The target is a DUF2528 family protein from Burkholderia.

Target sequence: MKKIYELTYADGYRMKVEIDHSIMTDEQLHEINSFWGGAASRAARDGVLNAVLMMFCTTFMDACIEFMDPVAAFDKGDIEGWPPISGTHGIRVVDFEPFDFEPENVDVREVM

Starting antibody Fv, with the heavy chain (HC) and light chain (LC) each numbered sequentially: VH: EVQLQQSGAELVKPGASVKLSCKASGYTSTYVYIHWVKQRPGRGLEWIGRINLNSGSTKYNEKFKSKATLTVDKPSSTAYMQLSSLTSEDSAVYYCARTEFLLTTKLEYWGQGTTLTVSS VL: QAVVTQESALTTSPGETVTLTCRSSTGAVTLAHLANWVQEKPDHLFTGLIGGTSNRVPGVPARFSGSLIGNKAALTITGAQTEDEAIYFCALFSDGIFVFGGGTKLTVL

Folding the sequences together gives this model.
């Protein structure tokens, strides 16, 4: 069954992903989680689904910094350890906030 | 049809190096890994390491880090394993096996094996 | 590094159900180990049977199934056939590496 998850990093970076649990089974989630070190502790602490989604959000944010088209980067296989994210492997990015990475948004304040 | 074609048997002297090959034919993708496995009689199978055929990214069993070097030639879909400073302990049959990362990692296709004999 | 342990040998008969097991020295085998089962037939003929604990390689007969039983990975052959006589290896995957068991020699009489 497909379910949509909203992922929020800290102060408001938001994205939505759809997980097709008929494709992205617990076995598939463990395959992704186990690719990376620390898999057992992440799964024990957060559950395997949340472990994968939490890592996905930060990986996607990094891809937004590194690539003009982060979705295409995943779909071309440029992001090792992650499937395509257009839905064919049970994960689809539904919506994501673009990074507003402009110098004009920096406030400068002198401190002691 | 996916097939893994390994290079022929090698007879080499101690102290030499050898480069074994594994050519993957059929479907390939950015998610395909070639694994290398050592078999000696009565000693089962030992996993040496893996390499991504697209990126060249490697992972090694710590036991083999100083012995084996994995590389790829992406245009030919050929993975290589160089074994250095050969001793009689390196005499074995070496296999390559293919996995595709994502959804299910399965060691489903295996090469025919390459026999390496290290003899003075 | 973990030691992966299998029965050294098992004997069965055609039509019988037989279960091979795979245990890890570090603790219970779980879905996180992505257990693989590989068959070796004479003259170094290796083929994959199962990966991800229970996912059958396409073309592998349905009589082969993978599961977790207790703290172990298991390969069950339901209705063994004479051509199933072979050596069966399990391999456990975690943190990007495989560790193989010693193999189980299955004899079908």

All structures and binding outcomes here are computed predictions, with no experimental measurement behind them.

The first round makes HC L103->K in CDR-H3, which is predicted to enhance affinity over the starting design. The leucine packs against target I23, Q28 and H89 and hydrogen-bonds to Q28 through its backbone, whereas the lysine only grazes target E31. Next door, HC T104 trades its hydrogen bonds with target Q28 for one with E27, and HC Y31 loses contact with target G77. A positive charge may suit this acidic helix, but no salt bridge appears and the contacts alone do not explain the gain. This variant becomes the current lead.

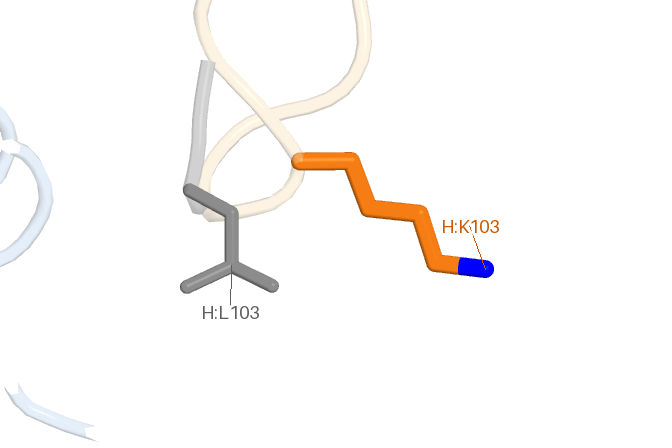
HC L103->K with the old binder laid onto the new pose, the old side chain in gray and the new in orange; target residues, blue in these close-ups, are too distant to be drawn. Only one of the repeated predictions is pictured each time, with dashes for its possible hydrogen bonds; the text follows the consensus of the predictions, so the two can differ.

The LC A32->V variant, altered in CDR-L1, is judged a better binder than the current lead in the prediction. The backbone hydrogen bond to target S34 stays, while the side chain's packing shifts from target H30 to A40. Valine's two extra methyl groups probably let it reach this small nonpolar surface without crowding it. The mutation is carried forward.

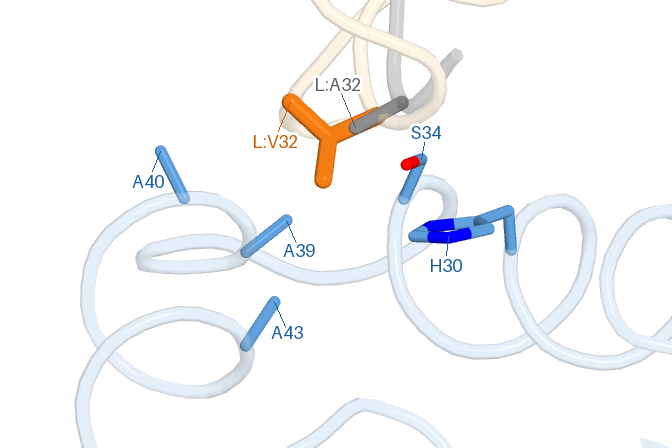
LC A32->V with target H30, S34, A39, A40 and A43.

HC T104->I, in CDR-H3, weakens the modelled interaction. Isoleucine keeps the backbone hydrogen bond to target E31 and adds packing on F35, but it has no hydroxyl to continue the threonine's bond to E27. HC T105 also loses its backbone bond to target E31, and the bond to target E80 passes from HC S57 to HC N52. The added nonpolar contact apparently does not pay for the polar ones lost along the helix, and the threonine stays.

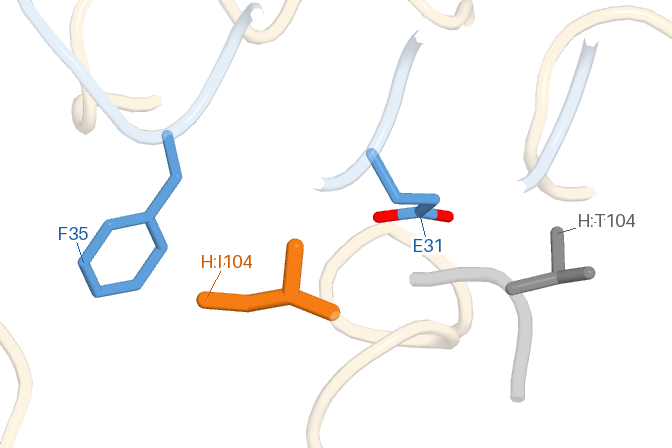
HC L102->I is not in this view, which shows HC T104->I with target E31 and F35, the old binder laid onto the new pose.

When HC L102->I is applied in the same loop, binding is expected to weaken. The leucine packs on target P83 and makes backbone hydrogen bonds to Q28 and E31. Isoleucine keeps P83 and adds H89, but both hydrogen bonds disappear. The two side chains are the same size, so the likely cause is isoleucine's branch next to the backbone, which may hinder the loop shape those bonds need. The current lead is unchanged.

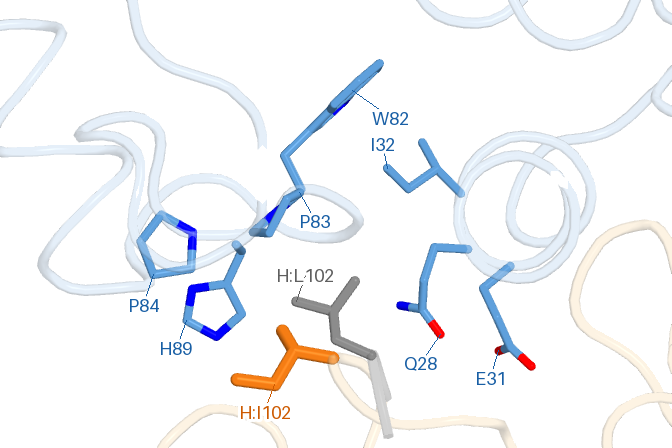
HC L102->I with target Q28, E31, I32, W82, P83, P84 and H89.

The next variant combines HC S57->N in CDR-H2 with LC S94->T in CDR-L3, and is predicted to be a stronger binder than the current lead. HC S57 hydrogen-bonds to target E80, while the asparagine packs against it. HC N52 and HC S55 now both hydrogen-bond to that glutamate, surrounding its carboxylate with donors. LC position 94 only brushes target S34 and A39, before and after. The rearrangement around E80 is a plausible source of the gain, but neither mutation is tested alone. Both are carried forward.

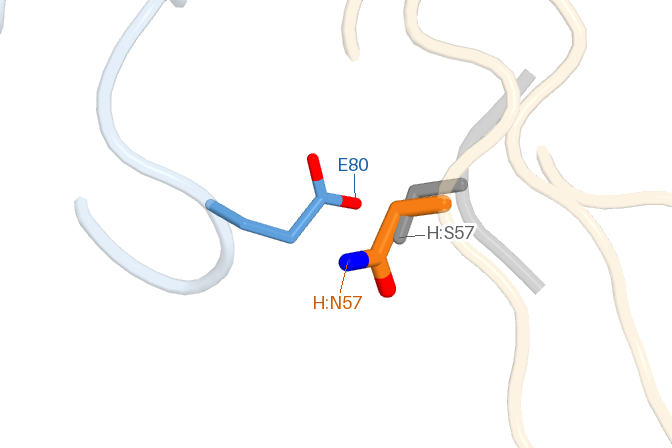
HC S57->N with target E80.

LC V32->W, compared with the current lead, is predicted to reduce affinity sharply. The valine packs on target A39 and A40. Tryptophan retains the backbone bond to target S34 and spreads over H30, A40 and A43. Despite that wider reach and some new CDR-H3 packing, LC L34 loses target E31 and LC G96 loses its backbone bond with target F35. The indole may be too bulky to let the neighbouring light-chain residues sit properly. Valine is retained.

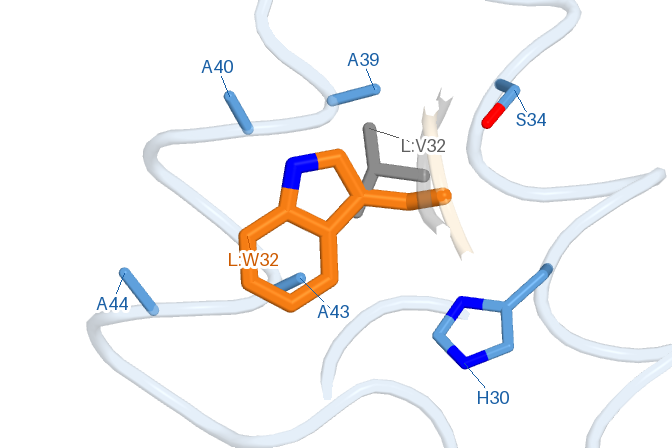
LC V32->W with target H30, S34, A39, A40, A43 and A44.

HC T104->I returns, now on a lead that includes the round 5 mutations, and its predicted binding is judged worse. The hydrogen bond to target E27 gives way to packing on F35 and a backbone bond to E31. Once again HC T105 loses its backbone bond to target E31 and LC L34 loses target S34. The same result in two backgrounds supports the inference that this position is better served by a hydroxyl than by extra hydrocarbon. The mutation is dropped.

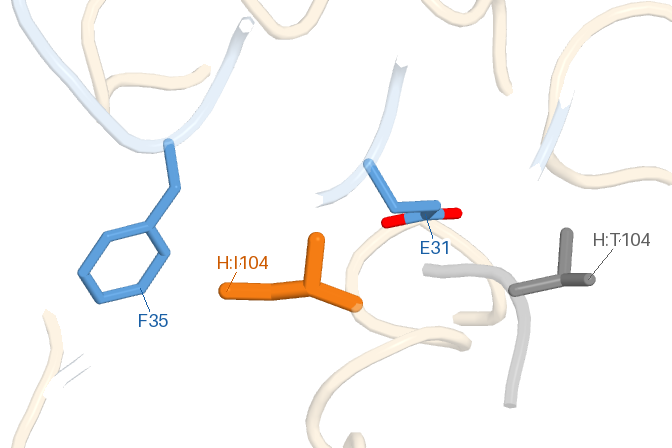
HC T104->I with target E31 and F35, the old binder laid onto the new pose.

Pairing LC T94->S with LC G96->N, both in CDR-L3, weakens the computed interaction. Position 94 goes from a marginal touch on target S34 and A39 to no consistent contact. The glycine bonds backbone to backbone with target S34 and F35, whereas the asparagine only packs on F35. LC V32 also loses target A39. Glycine can take backbone angles that other residues find costly, which could explain the missing bonds, though this round cannot separate the two mutations. Neither is kept.

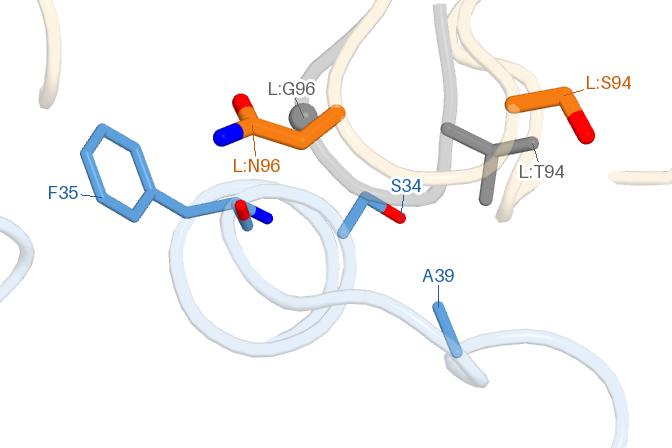
LC G96->N and LC T94->S with target S34, F35 and A39.

When HC Y33->V in CDR-H1 and HC F101->S in CDR-H3 are applied together, binding is expected to weaken severely. In the current lead, the tyrosine packs on target F35 and hydrogen-bonds to E80, and the phenylalanine lies against target I32, F35, G81 and W82. The variant cannot be placed reliably on the target, so it has no new contacts to read. Removing two aromatic rings probably strips out the hydrophobic core of the interface, although each one's share is unknown. Both rings stay.

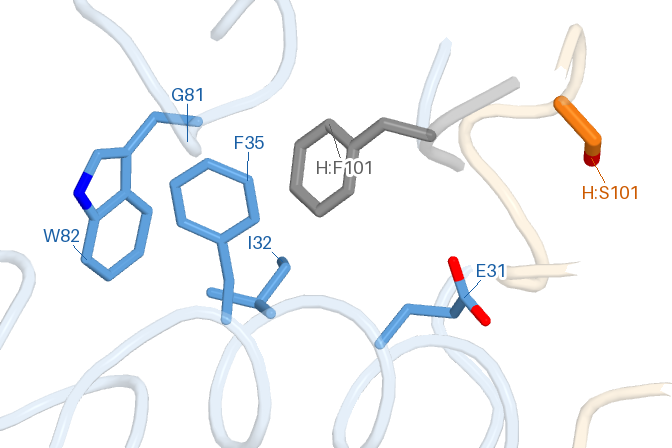
HC F101->S with target E31, I32, F35, G81 and W82, the variant laid onto the earlier design's pose.

The variant with HC Y31->L in CDR-H1 and HC L102->P in CDR-H3 is predicted to be a weaker binder than the current lead. The tyrosine packs on target P84, while its replacement just skims W82 and P83. Proline at 102 gives up the packing on target P83 and the backbone bonds to Q28 and E31. Nearby, HC F101 shifts from target F35 to P83, and HC T104 bonds to target E31 instead of E27. Proline restricts the backbone and has no amide hydrogen, so it may disturb the loop as isoleucine seems to, but the lost tyrosine could also contribute. The pair is discarded.

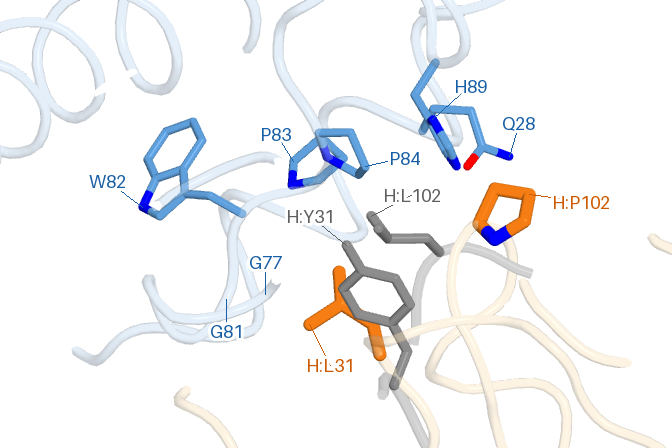
HC L102->P and HC Y31->L with target Q28, G77, G81, W82, P83, P84 and H89.

LC V32->N is predicted to reduce affinity by a large margin. Asparagine keeps the backbone bond to target S34 and adds a hydrogen bond to H30, but abandons the packing on A39 and A40. In CDR-L3, LC D95 and LC G96 lose their backbone bonds with target S34, and LC D95 loses its bond to the target A39 backbone. A polar amide is a poor match for two alanine methyl groups. Taken with alanine and tryptophan, this suggests the site prefers a nonpolar side chain of moderate size, and valine remains.

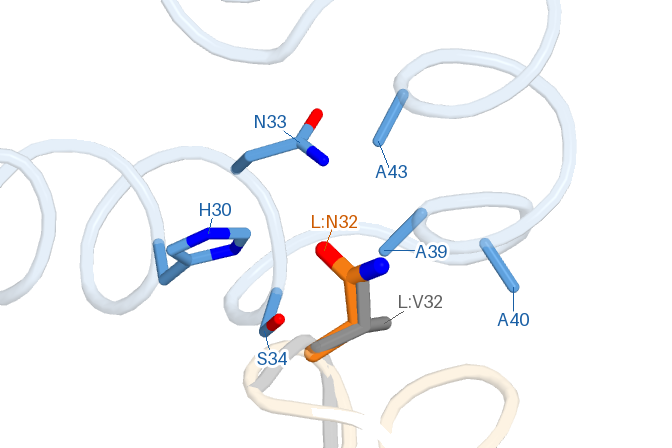
LC V32->N with target H30, N33, S34, A39, A40 and A43.

The HC T30->Y variant, altered in CDR-H1, is judged about equivalent to the current lead in predicted binding. The threonine hardly reaches target K76 and G77, and the tyrosine packs on both. This contact is probably too peripheral and exposed to add much. The mutation is not adopted.

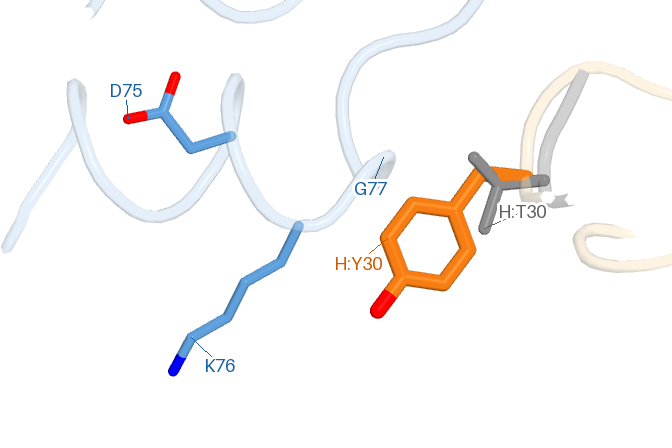
HC T30->Y with target D75, K76 and G77.

LC G96->R greatly weakens the modelled interaction. Arginine hydrogen-bonds to the backbone of target F35 and packs on W36 and G37, but the glycine's backbone-to-backbone bonds with S34 and F35 are gone. LC D95 loses its own backbone bond with target S34 and its packing on G37, and LC V32 loses target A39. Both replacements tried at position 96 break the same pairing, and this one does so unaccompanied, which suggests that the close approach depends on having no side chain here. Glycine is kept.

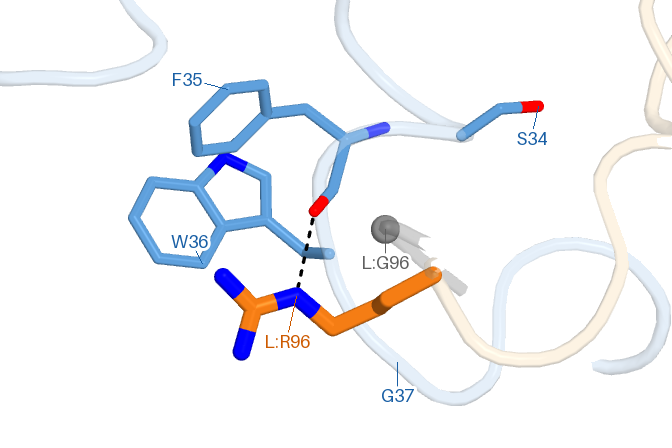
LC G96->R with target S34, F35, W36 and G37.

With LC L34->I in CDR-L1, predicted binding stays about the same. The leucine packs on target H30, E31 and S34, and isoleucine keeps the last two. Either aliphatic shape seems able to cover this face of the helix, and the current lead keeps its leucine.

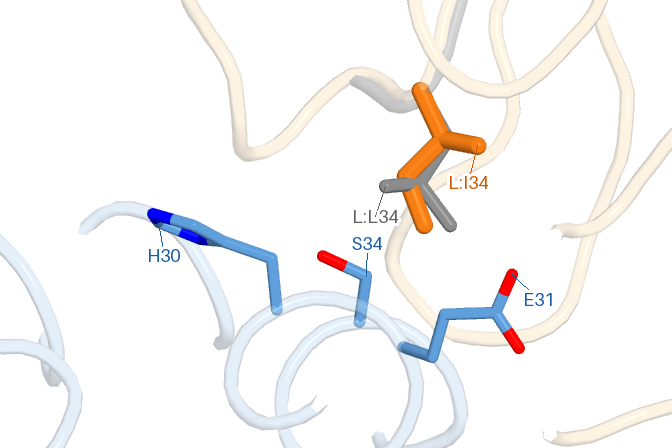
LC L34->I with target H30, E31 and S34.

The LC F93->W variant, altered in CDR-L3, is predicted to be a far weaker binder than the current lead. Both rings make only glancing contact with target S34 and F35, and the one other change is that HC F101 gains packing on target E31. The contacts do not explain so large a drop. The bigger ring might strain packing within the antibody, but that is conjecture. Phenylalanine stays.

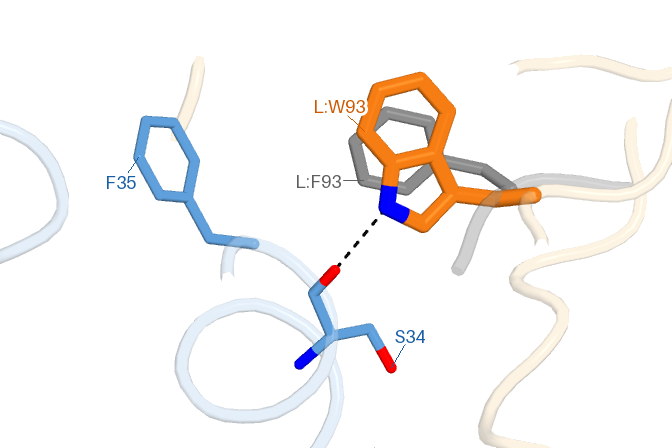
LC F93->W with target S34 and F35.

The best design overall is the lead from round 5, carrying HC L103->K, HC S57->N, LC A32->V and LC S94->T. It has a confidently modelled interface and is predicted to bind far better than the starting design.

Final sequence: VH: EVQLQQSGAELVKPGASVKLSCKASGYTSTYVYIHWVKQRPGRGLEWIGRINLNSGNTKYNEKFKSKATLTVDKPSSTAYMQLSSLTSEDSAVYYCARTEFLKTTKLEYWGQGTTLTVSS VL: QAVVTQESALTTSPGETVTLTCRSSTGAVTLVHLANWVQEKPDHLFTGLIGGTSNRVPGVPARFSGSLIGNKAALTITGAQTEDEAIYFCALFTDGIFVFGGGTKLTVL

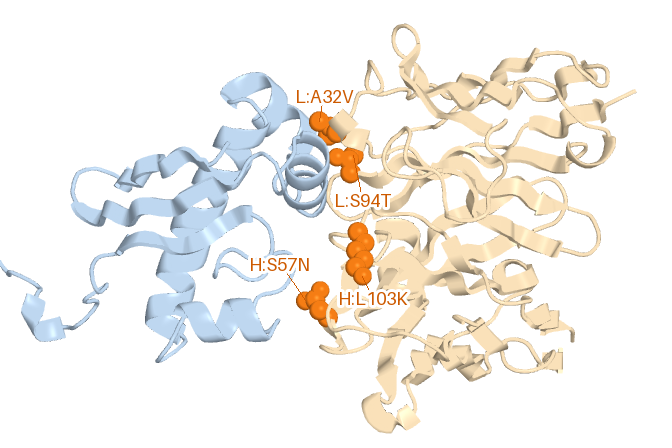
The whole final complex, with the target in pale blue, the binder in pale orange and the side chains that differ from the start as orange spheres.

For this target, the predictions favor an aromatic core with well-placed hydrogen bonds around it. HC Y33 and HC F101 together cover the patch formed by target I32, F35, G81 and W82, and HC Y31 rests on target P84. Target E80 is best met by neutral donors, supplied by HC Y33, N52 and S55, with HC N57 packed alongside. Along the helix bearing target E27, Q28 and E31, the preferred CDR-H3 has leucine at 102 to hold its backbone bonds, lysine rather than leucine at 103, and threonine hydroxyls at 104 and 105.

On the light chain, the predictions favor a compact nonpolar side chain at LC 32, valine being the best tried, against target A39 and A40. They also favor glycine at LC 96, which with LC D95 pairs backbone to backbone with the target around S34 and F35. HC 30 and LC 34 tolerate the substitutions tried. The changes to avoid are bulky or polar residues at LC 32, a side chain at LC 96, tryptophan at LC 93, isoleucine at HC 102 or 104, probably proline at HC 102, and the joint loss of the two core aromatics. Extra packing is not favored where it costs the backbone hydrogen bonds that appear to hold the loops against the target.